# Mutating a nanobody against a histidine kinase domain protein

The target was a signal transduction histidine kinase dimerisation/phosphoacceptor domain-containing protein from Nitrospirales.

Target sequence: MMTQQSTPITNTSLPGLPDDSAQNGKLLHSLSNKLLPIVVFSELALRRCEDEQLKRQLEKIHGAAEQARDILVEIRGLHAAKKS

Starting nanobody: QVQLVESGGGLVQPGGSLRLSCAASGFTLSDYNMNWVRQPPGKGLEWVSGIHKGGDLITYADSVEGRFTIIRDNDKKMVYLQMTSLKTEDTAVYYCAREGKPGGLSSGDDGFVEGQGTQVTVSS

In silico complex, binder last:
Amino acid sequence: MMTQQSTPITNTSLPGLPDDSAQNGKLLHSLSNKLLPIVVFSELALRRCEDEQLKRQLEKIHGAAEQARDILVEIRGLHAAKKS
Amino acid sequence: QVQLVESGGGLVQPGGSLRLSCAASGFTLSDYNMNWVRQPPGKGLEWVSGIHKGGDLITYADSVEGRFTIIRDNDKKMVYLQMTSLKTEDTAVYYCAREGKPGGLSSGDDGFVEGQGTQVTVSS
């Protein structure tokens, strides 16, 4: 008689979402590298812009990029703390 | 009288190294994110590297990652760009830039500031 065997889940990742800490750290680093030029160049564009309508649009882009960067800093901090 | 002054540029052969310095005055460096941007001959500005005010987030453009290192020294009020394995496409004027504080776009002494730039020429 064959007994039922369960396959243990040894990975803390949720199904369908990889949770490899090393890979997640690399992706967060890469994403941060892509956001920084958006933050910097949107601010530089604002300094040159005289069109008030375009200026308001650039302010929204810049603000969103800053917020995204701040979220990534928080995620990186939580990720680093969980290594212990 | 917020000011950033870059130095350390020069002529160097491909494969060589340079260290750029950025002296900050008139503000508390530790309160601001700092960046290097560059302008190659005949081209627009290109972001190179950034370092968060806490020093915990350091970022690089793909074209320089692995070759350049950004460093901040808040006590000496300095930011550096250590460049190694230089290529001819790294030829540019390099600018140190202070990001504006969040929500403080182009206003007052909290806004974006850049220096005068320092020329780096990589040629054989």
């Amino acid at each position: 008689m064959m007994t039922q065997q369960s396959t243990p889940i040894t990975n803390t990742s949720l199904p369908g979402l990889p949770d490899d800490s090393a890979q997640n750290g690399k992706l967060l680093h890469s994403l941060s590298n892509k956001l920084l030029p958006i933050v910097v160049f949107s601010e530089l564009a604002l300094r040159r812009c005289e069109d008030e309508q375009l200026k308001r649009q650039l302010e929204k882009i810049h603000g969103a990029a800053e917020q995204a960067r701040d979220i990534l800093v928080e995620i990186r901090g939580l990720h680093a703390a969980k290594k212990s | 009288q917020v000011q950033l002054v870059e130095s350390g540029g020069g002529l160097v052969q491909p494969g060589g190294s340079l260290r750029l310095s950025c002296a900050a005055s008139g503000f508390t460096l530790s309160d601001y994110n700092m960046n290097w941007v560059r302008q190659p001959p005949g081209k627009g500005l290109e972001w190179v590297s950034g370092i968060h005010k806490g020093g915990d987030l350091i970022t690089y453009a793909d074209s320089v990652e692995g070759r350049f290192t950004i460093i901040r020294d808040n006590d000496k009020k300095m930011v550096y760009l250590q460049m190694t394995s230089l290529k001819t496409e790294d030829t540019a004027v390099y600018y140190c830039a202070r990001e504006g504080k969040p929500g403080g776009l182009s206003s007052g002494d909290d806004g974006f500031v850049e220096g005068q730039g320092t020329q780096v020429t990589v040629s054989s």

All structures and effects on binding here were a prediction model's best guesses, not measurements.

## Trial 1: isoleucine 58 to leucine

Binder Ile58 only grazed the target's His29 and Asn33. At a quick pass, leucine seemed neutral for predicted binding. It stayed just as peripheral, which probably explained the indifference. The starting design remained our template, the best design so far and the base for the next mutation.

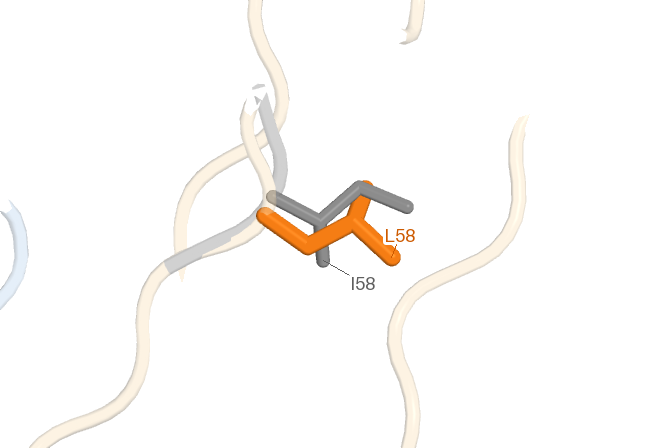
Isoleucine 58 to leucine, old side chain gray and new orange, with no target residue (blue in other close-ups) near enough to draw. Only one of the repeated predictions is pictured each time, with dashes for its possible hydrogen bonds; the text counts only contacts that most of the models share.

## Trial 2: glutamate 99 to isoleucine

Binder Glu99 formed a salt bridge with target Arg69. If you put isoleucine there, predicted binding went down. The model could not place the binder reliably, but losing the negative charge was a likely cause.

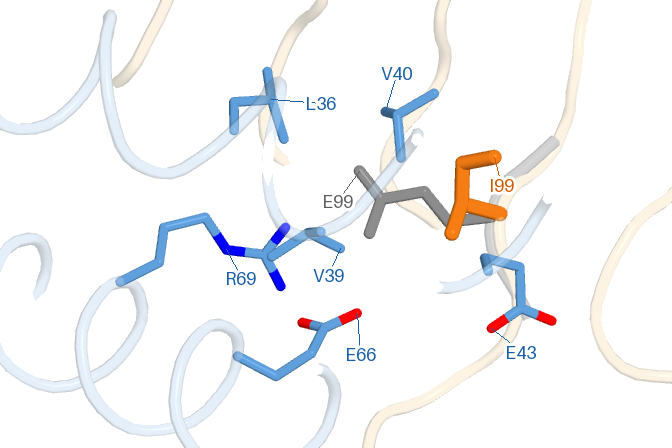
Glutamate 99 to isoleucine, with target Val40, Glu43, Glu66 and Arg69.

## Trial 3: glutamate 99 to leucine

What about leucine in place of that same partner of target Arg69? Relative to the template, it made the modelled interaction weaker. Again no trustworthy arrangement emerged. Neither hydrocarbon shape, it seemed, could stand in for a charge pair.

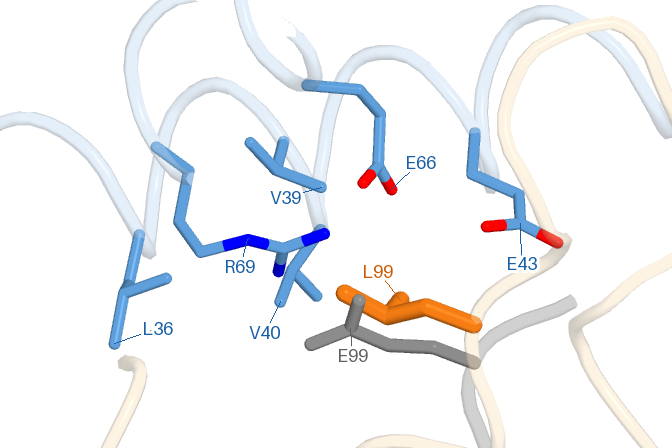
Glutamate 99 to leucine, with target Val40, Glu43, Glu66 and Arg69.

## Trial 4: leucine 57 to asparagine

Binder Leu57 rested against target Arg69, Val73 and Arg76. The prediction placed asparagine level with the template, so leucine stayed. Asn57 hydrogen-bonded to target Arg76, perhaps making up for the lost packing.

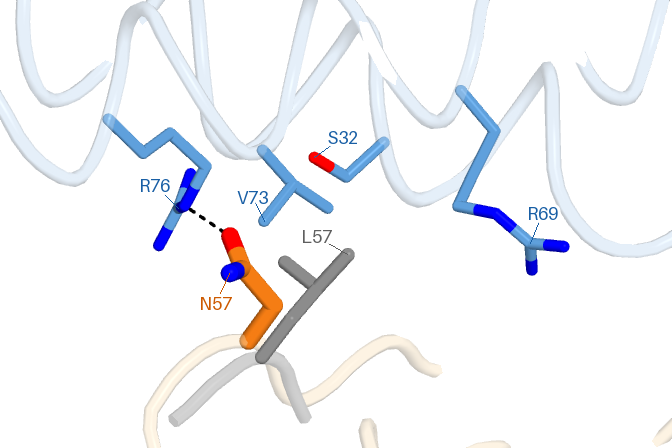
Leucine 57 to asparagine, with target Ser32, Arg69, Val73 and Arg76.

## Trial 5: phenylalanine 112 to tyrosine

Binder Phe112 lay across target Val40, Glu43, Leu44 and Arg47. On a quick look, tyrosine seemed to leave computed binding unchanged, and it was not kept. It touched all of these except Val40, and its hydroxyl apparently added nothing useful.

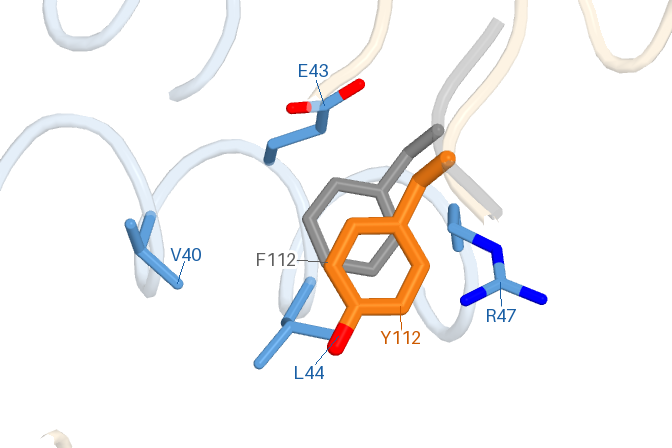
Phenylalanine 112 to tyrosine, with target Val40, Glu43, Leu44 and Arg47.

## Trial 6: asparagine 33 to glutamine, leucine 57 to glutamine, phenylalanine 112 to asparagine

The binder's own Asn33 just brushed target Arg69, while its Leu57 and Phe112 covered the target patches around Val73 and Leu44, respectively. If you made all three mutations, expected binding fell. There was no dependable structure to inspect. Losing hydrophobic packing was a plausible cause, but no single mutation could be blamed.

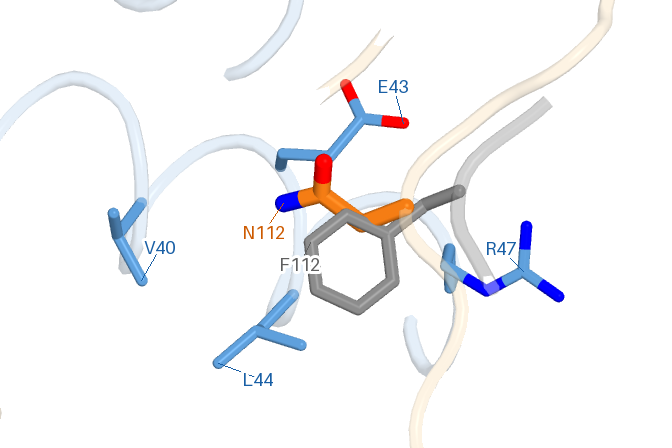
Phenylalanine 112 to asparagine, with target Val40, Glu43, Leu44 and Arg47.

## Trial 7: glutamate 99 to histidine

Here histidine replaced the binder glutamate that paired with target Arg69. Compared with the template, the predicted interaction was weaker. The binder's placement was uncertain, but a polar replacement had now fared like the hydrophobic ones, suggesting that the charge itself mattered.

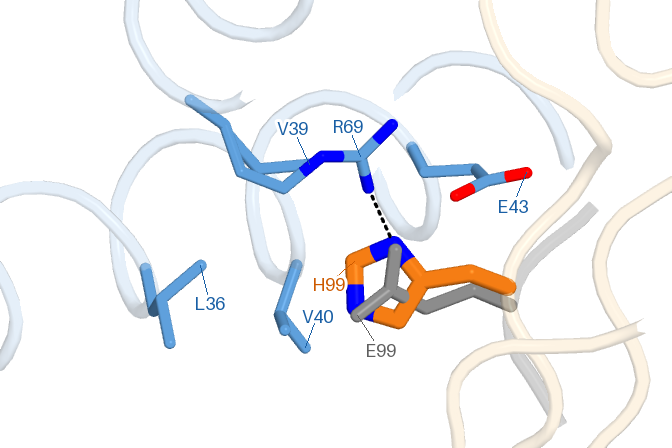
Glutamate 99 to histidine, with target Val40, Glu43 and Arg69.

## Trial 8: asparagine 35 to aspartate, glycine 100 to alanine, phenylalanine 112 to asparagine

Binder Asn35 touched target Val40, the backbone of binder Gly100 hydrogen-bonded to target Glu43, and binder Phe112 covered the patch around target Leu44. The computation put this trio below the template. Without a credible complex, the cause stayed open, although this trial shared Asn112 with trial 6.

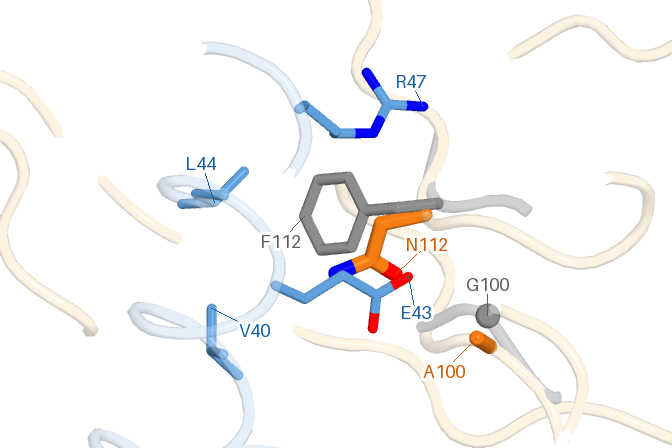
Phenylalanine 112 to asparagine and glycine 100 to alanine, with target Val40, Glu43, Leu44 and Arg47.

## Trial 9: isoleucine 58 to asparagine, proline 102 to arginine, phenylalanine 112 to leucine

Binder Ile58 skimmed target His29 and Asn33, binder Pro102 hardly reached target Glu66, and binder Phe112 sat on target Val40, Glu43, Leu44 and Arg47. At first pass, the combination seemed to help predicted binding, and it became the template.

Binder Arg102 formed a salt bridge with target Asp70. Binder Leu112 packed against target Glu43, Leu44 and Arg47, with backbone hydrogen bonds to Glu43 and Arg47. Binder Asn58 stayed marginal, and binder Leu105 let go of target Leu46 and His62. The new polar contacts may have helped, but this trial could not divide the credit.

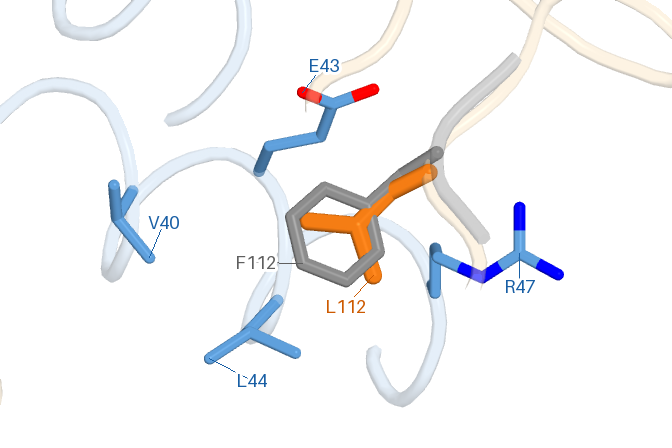
Phenylalanine 112 to leucine, with target Val40, Glu43, Leu44 and Arg47.

## Trial 10: glycine 100 to glutamate

Binder Gly100 held target Glu43 through a backbone hydrogen bond. If you swapped in glutamate, modelled binding dropped. No convincing geometry emerged. Perhaps there was little room for a side chain, which would also fit the alanine in trial 8, and an acid beside target Glu43 may have added repulsion.

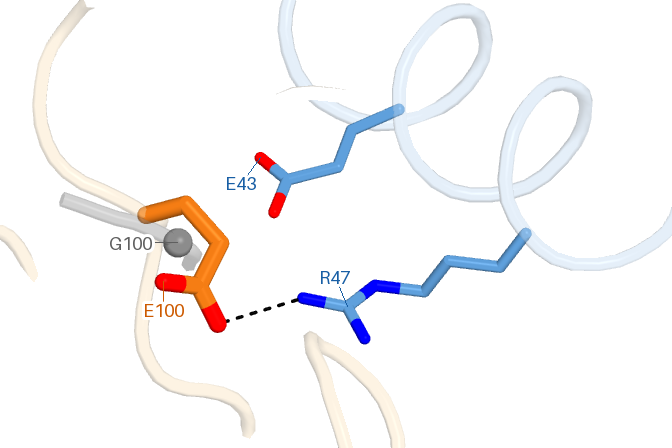
Glycine 100 to glutamate, with target Glu43 and Arg47.

## Trial 11: asparagine 35 to phenylalanine

Binder Asn35 sat against target Val40. Relative to the template, phenylalanine made the predicted interaction stronger, and it was carried forward. The ring met the same valine, presumably suiting that nonpolar surface better than an amide had. The gain came even though binder Glu99 now lay near the like charges of target Glu43 and Glu66, and binder Leu112 lost its hydrogen bond to that Glu43.

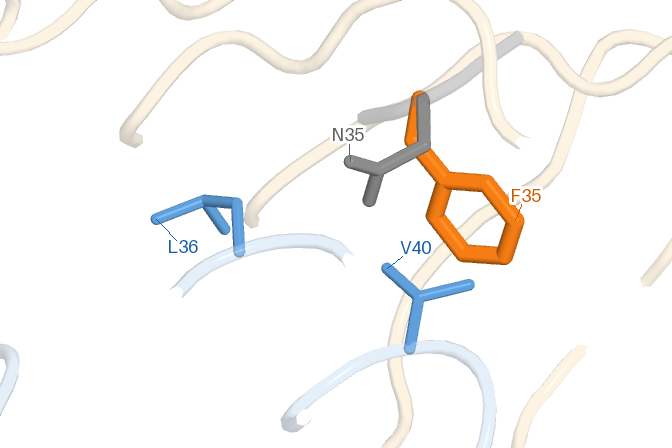
Asparagine 35 to phenylalanine, with target Leu36 and Val40.

## Trial 12: asparagine 58 to leucine

Binder Asn58 made only glancing contact with target His29 and Asn33. The model ranked leucine below the template. Leu58 was equally remote, while binder Leu57 lost touch with target Arg69. Position 58's own contacts did not explain the result, but since leucine had earlier matched isoleucine, asparagine may have contributed in trial 9.

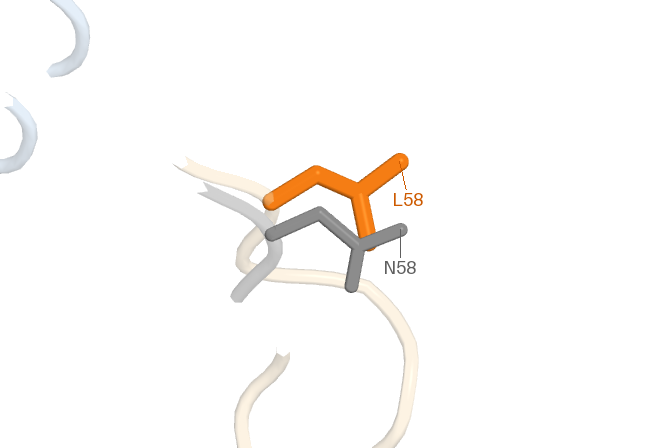
Asparagine 58 to leucine, with no target residue close enough to draw.

## Trial 13: leucine 57 to aspartate

Binder Leu57 still leaned on target Arg69, Val73 and Arg76. On a quick reading, aspartate seemed to hurt computed binding. It gained a salt bridge with target Arg76 but gave up Arg69 and Val73. Since neutral asparagine had been tolerated on the earlier template, the cost of partly burying a charge may have tipped the balance.

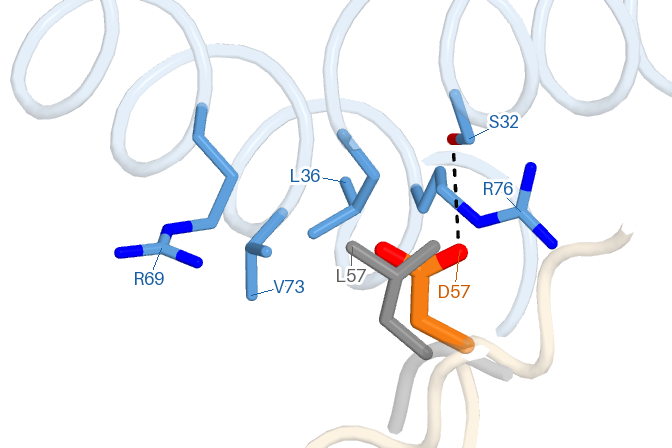
Leucine 57 to aspartate, with target Leu36, Arg69, Val73 and Arg76.

## Trial 14: arginine 102 to lysine

Binder Arg102 paired with target Asp70. If you made it lysine, predicted binding stayed put, so arginine remained. Lysine formed the same salt bridge, suggesting that either positive side chain would do.

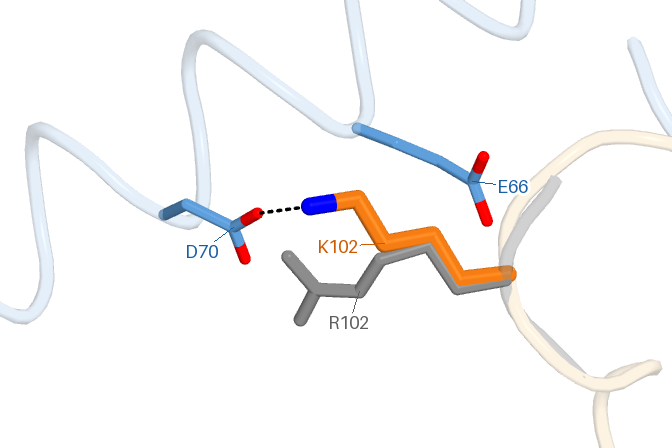
Arginine 102 to lysine, with target Glu66 and Asp70.

## Trial 15: phenylalanine 35 to isoleucine, aspartate 56 to tryptophan, leucine 57 to glutamate

Binder Phe35 contacted target Val40, binder Asp56 made a backbone hydrogen bond to target Arg76, and binder Leu57 covered target Arg69, Val73 and Arg76. Against the template, these mutations made the modelled interaction far weaker.

Yet contacts were plentiful. Binder Ile35 kept target Val40, binder Trp56 lay on target Val73 and Arg76, and binder Glu57 hydrogen-bonded to target His29 and formed a salt bridge with Arg76. The acid at 57 echoed trial 13, and losing the ring at 35 may have hurt, but neither was isolated here.

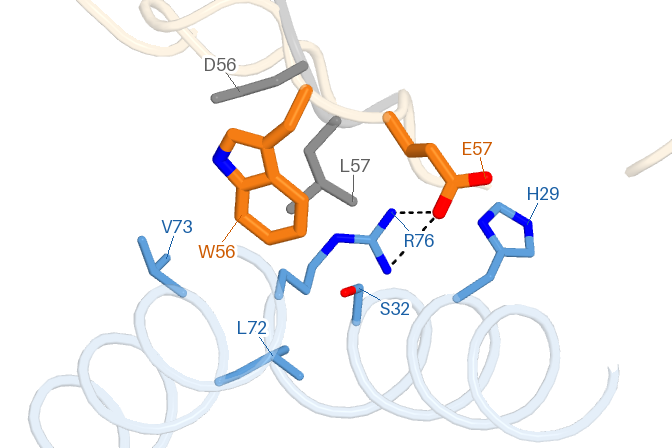
Leucine 57 to glutamate and aspartate 56 to tryptophan, the old binder laid onto the new pose, with target His29, Val73 and Arg76.

## Trial 16: threonine 59 to serine

Binder Thr59 nestled against target Ser32, Asn33 and Leu36. The prediction placed serine above the template, and it was kept. Ser59 still touched target Leu36 and now hydrogen-bonded to the backbone of target Ser32 and Asn33. Binder Val37 reached target Phe41, and binder Leu57 reached target Ser32 and Leu36. Removing a methyl group probably let the surfaces settle closer.

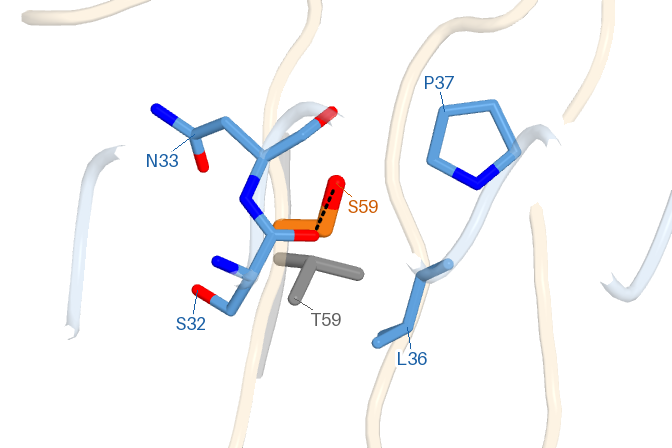
Threonine 59 to serine, with target Ser32, Asn33, Leu36 and Pro37.

## What this target wanted from a binder

The best design overall came from trial 16: QVQLVESGGGLVQPGGSLRLSCAASGFTLSDYNMFWVRQPPGKGLEWVSGIHKGGDLNSYADSVEGRFTIIRDNDKKMVYLQMTSLKTEDTAVYYCAREGKRGGLSSGDDGLVEGQGTQVTVSS

Its new residues were Phe35, Asn58, Ser59, Arg102 and Leu112. It was predicted to bind far better than the start, with moderate confidence in the modelled interface.

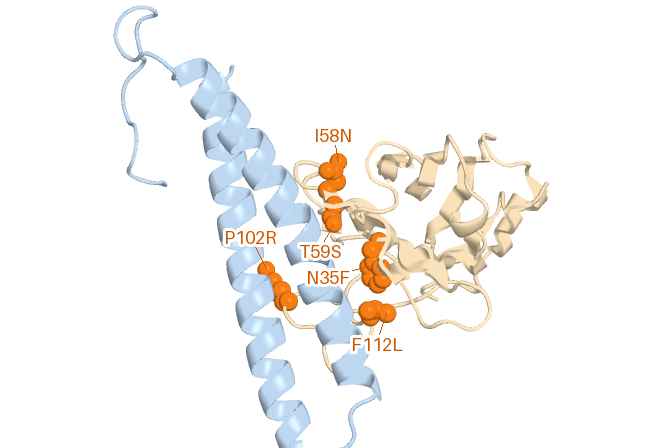
The whole final complex, target pale blue and binder pale orange, with side chains that differ from the start as orange spheres.

The predictions favored nonpolar cover for the target's helical surface of Leu36, Pro37, Val40, Phe41 and Leu44. Binder Phe35, Val37, Trp47 and Leu112 supplied it, with Leu57 extending toward target Leu72 and Arg76. They also favored a small hydroxyl side chain at binder position 59, asparagine at 58, glycine at 100, and glutamate at 99 facing target Arg69.

Around that core, binder Asp62 and Glu114 paired with target Lys34 and Arg47, and binder Glu65 hydrogen-bonded to target His29 and Asn33, although no trial tested them. Arginine and lysine served equally at binder position 102, but the bridge to target Asp70 was not among the final contacts.

On the binder, the predictions argued against removing the charge at 99, placing an acid at 57 or 100, and trading Asn58 for leucine. They also cast doubt on asparagine at 112, though it was only ever tried alongside other mutations.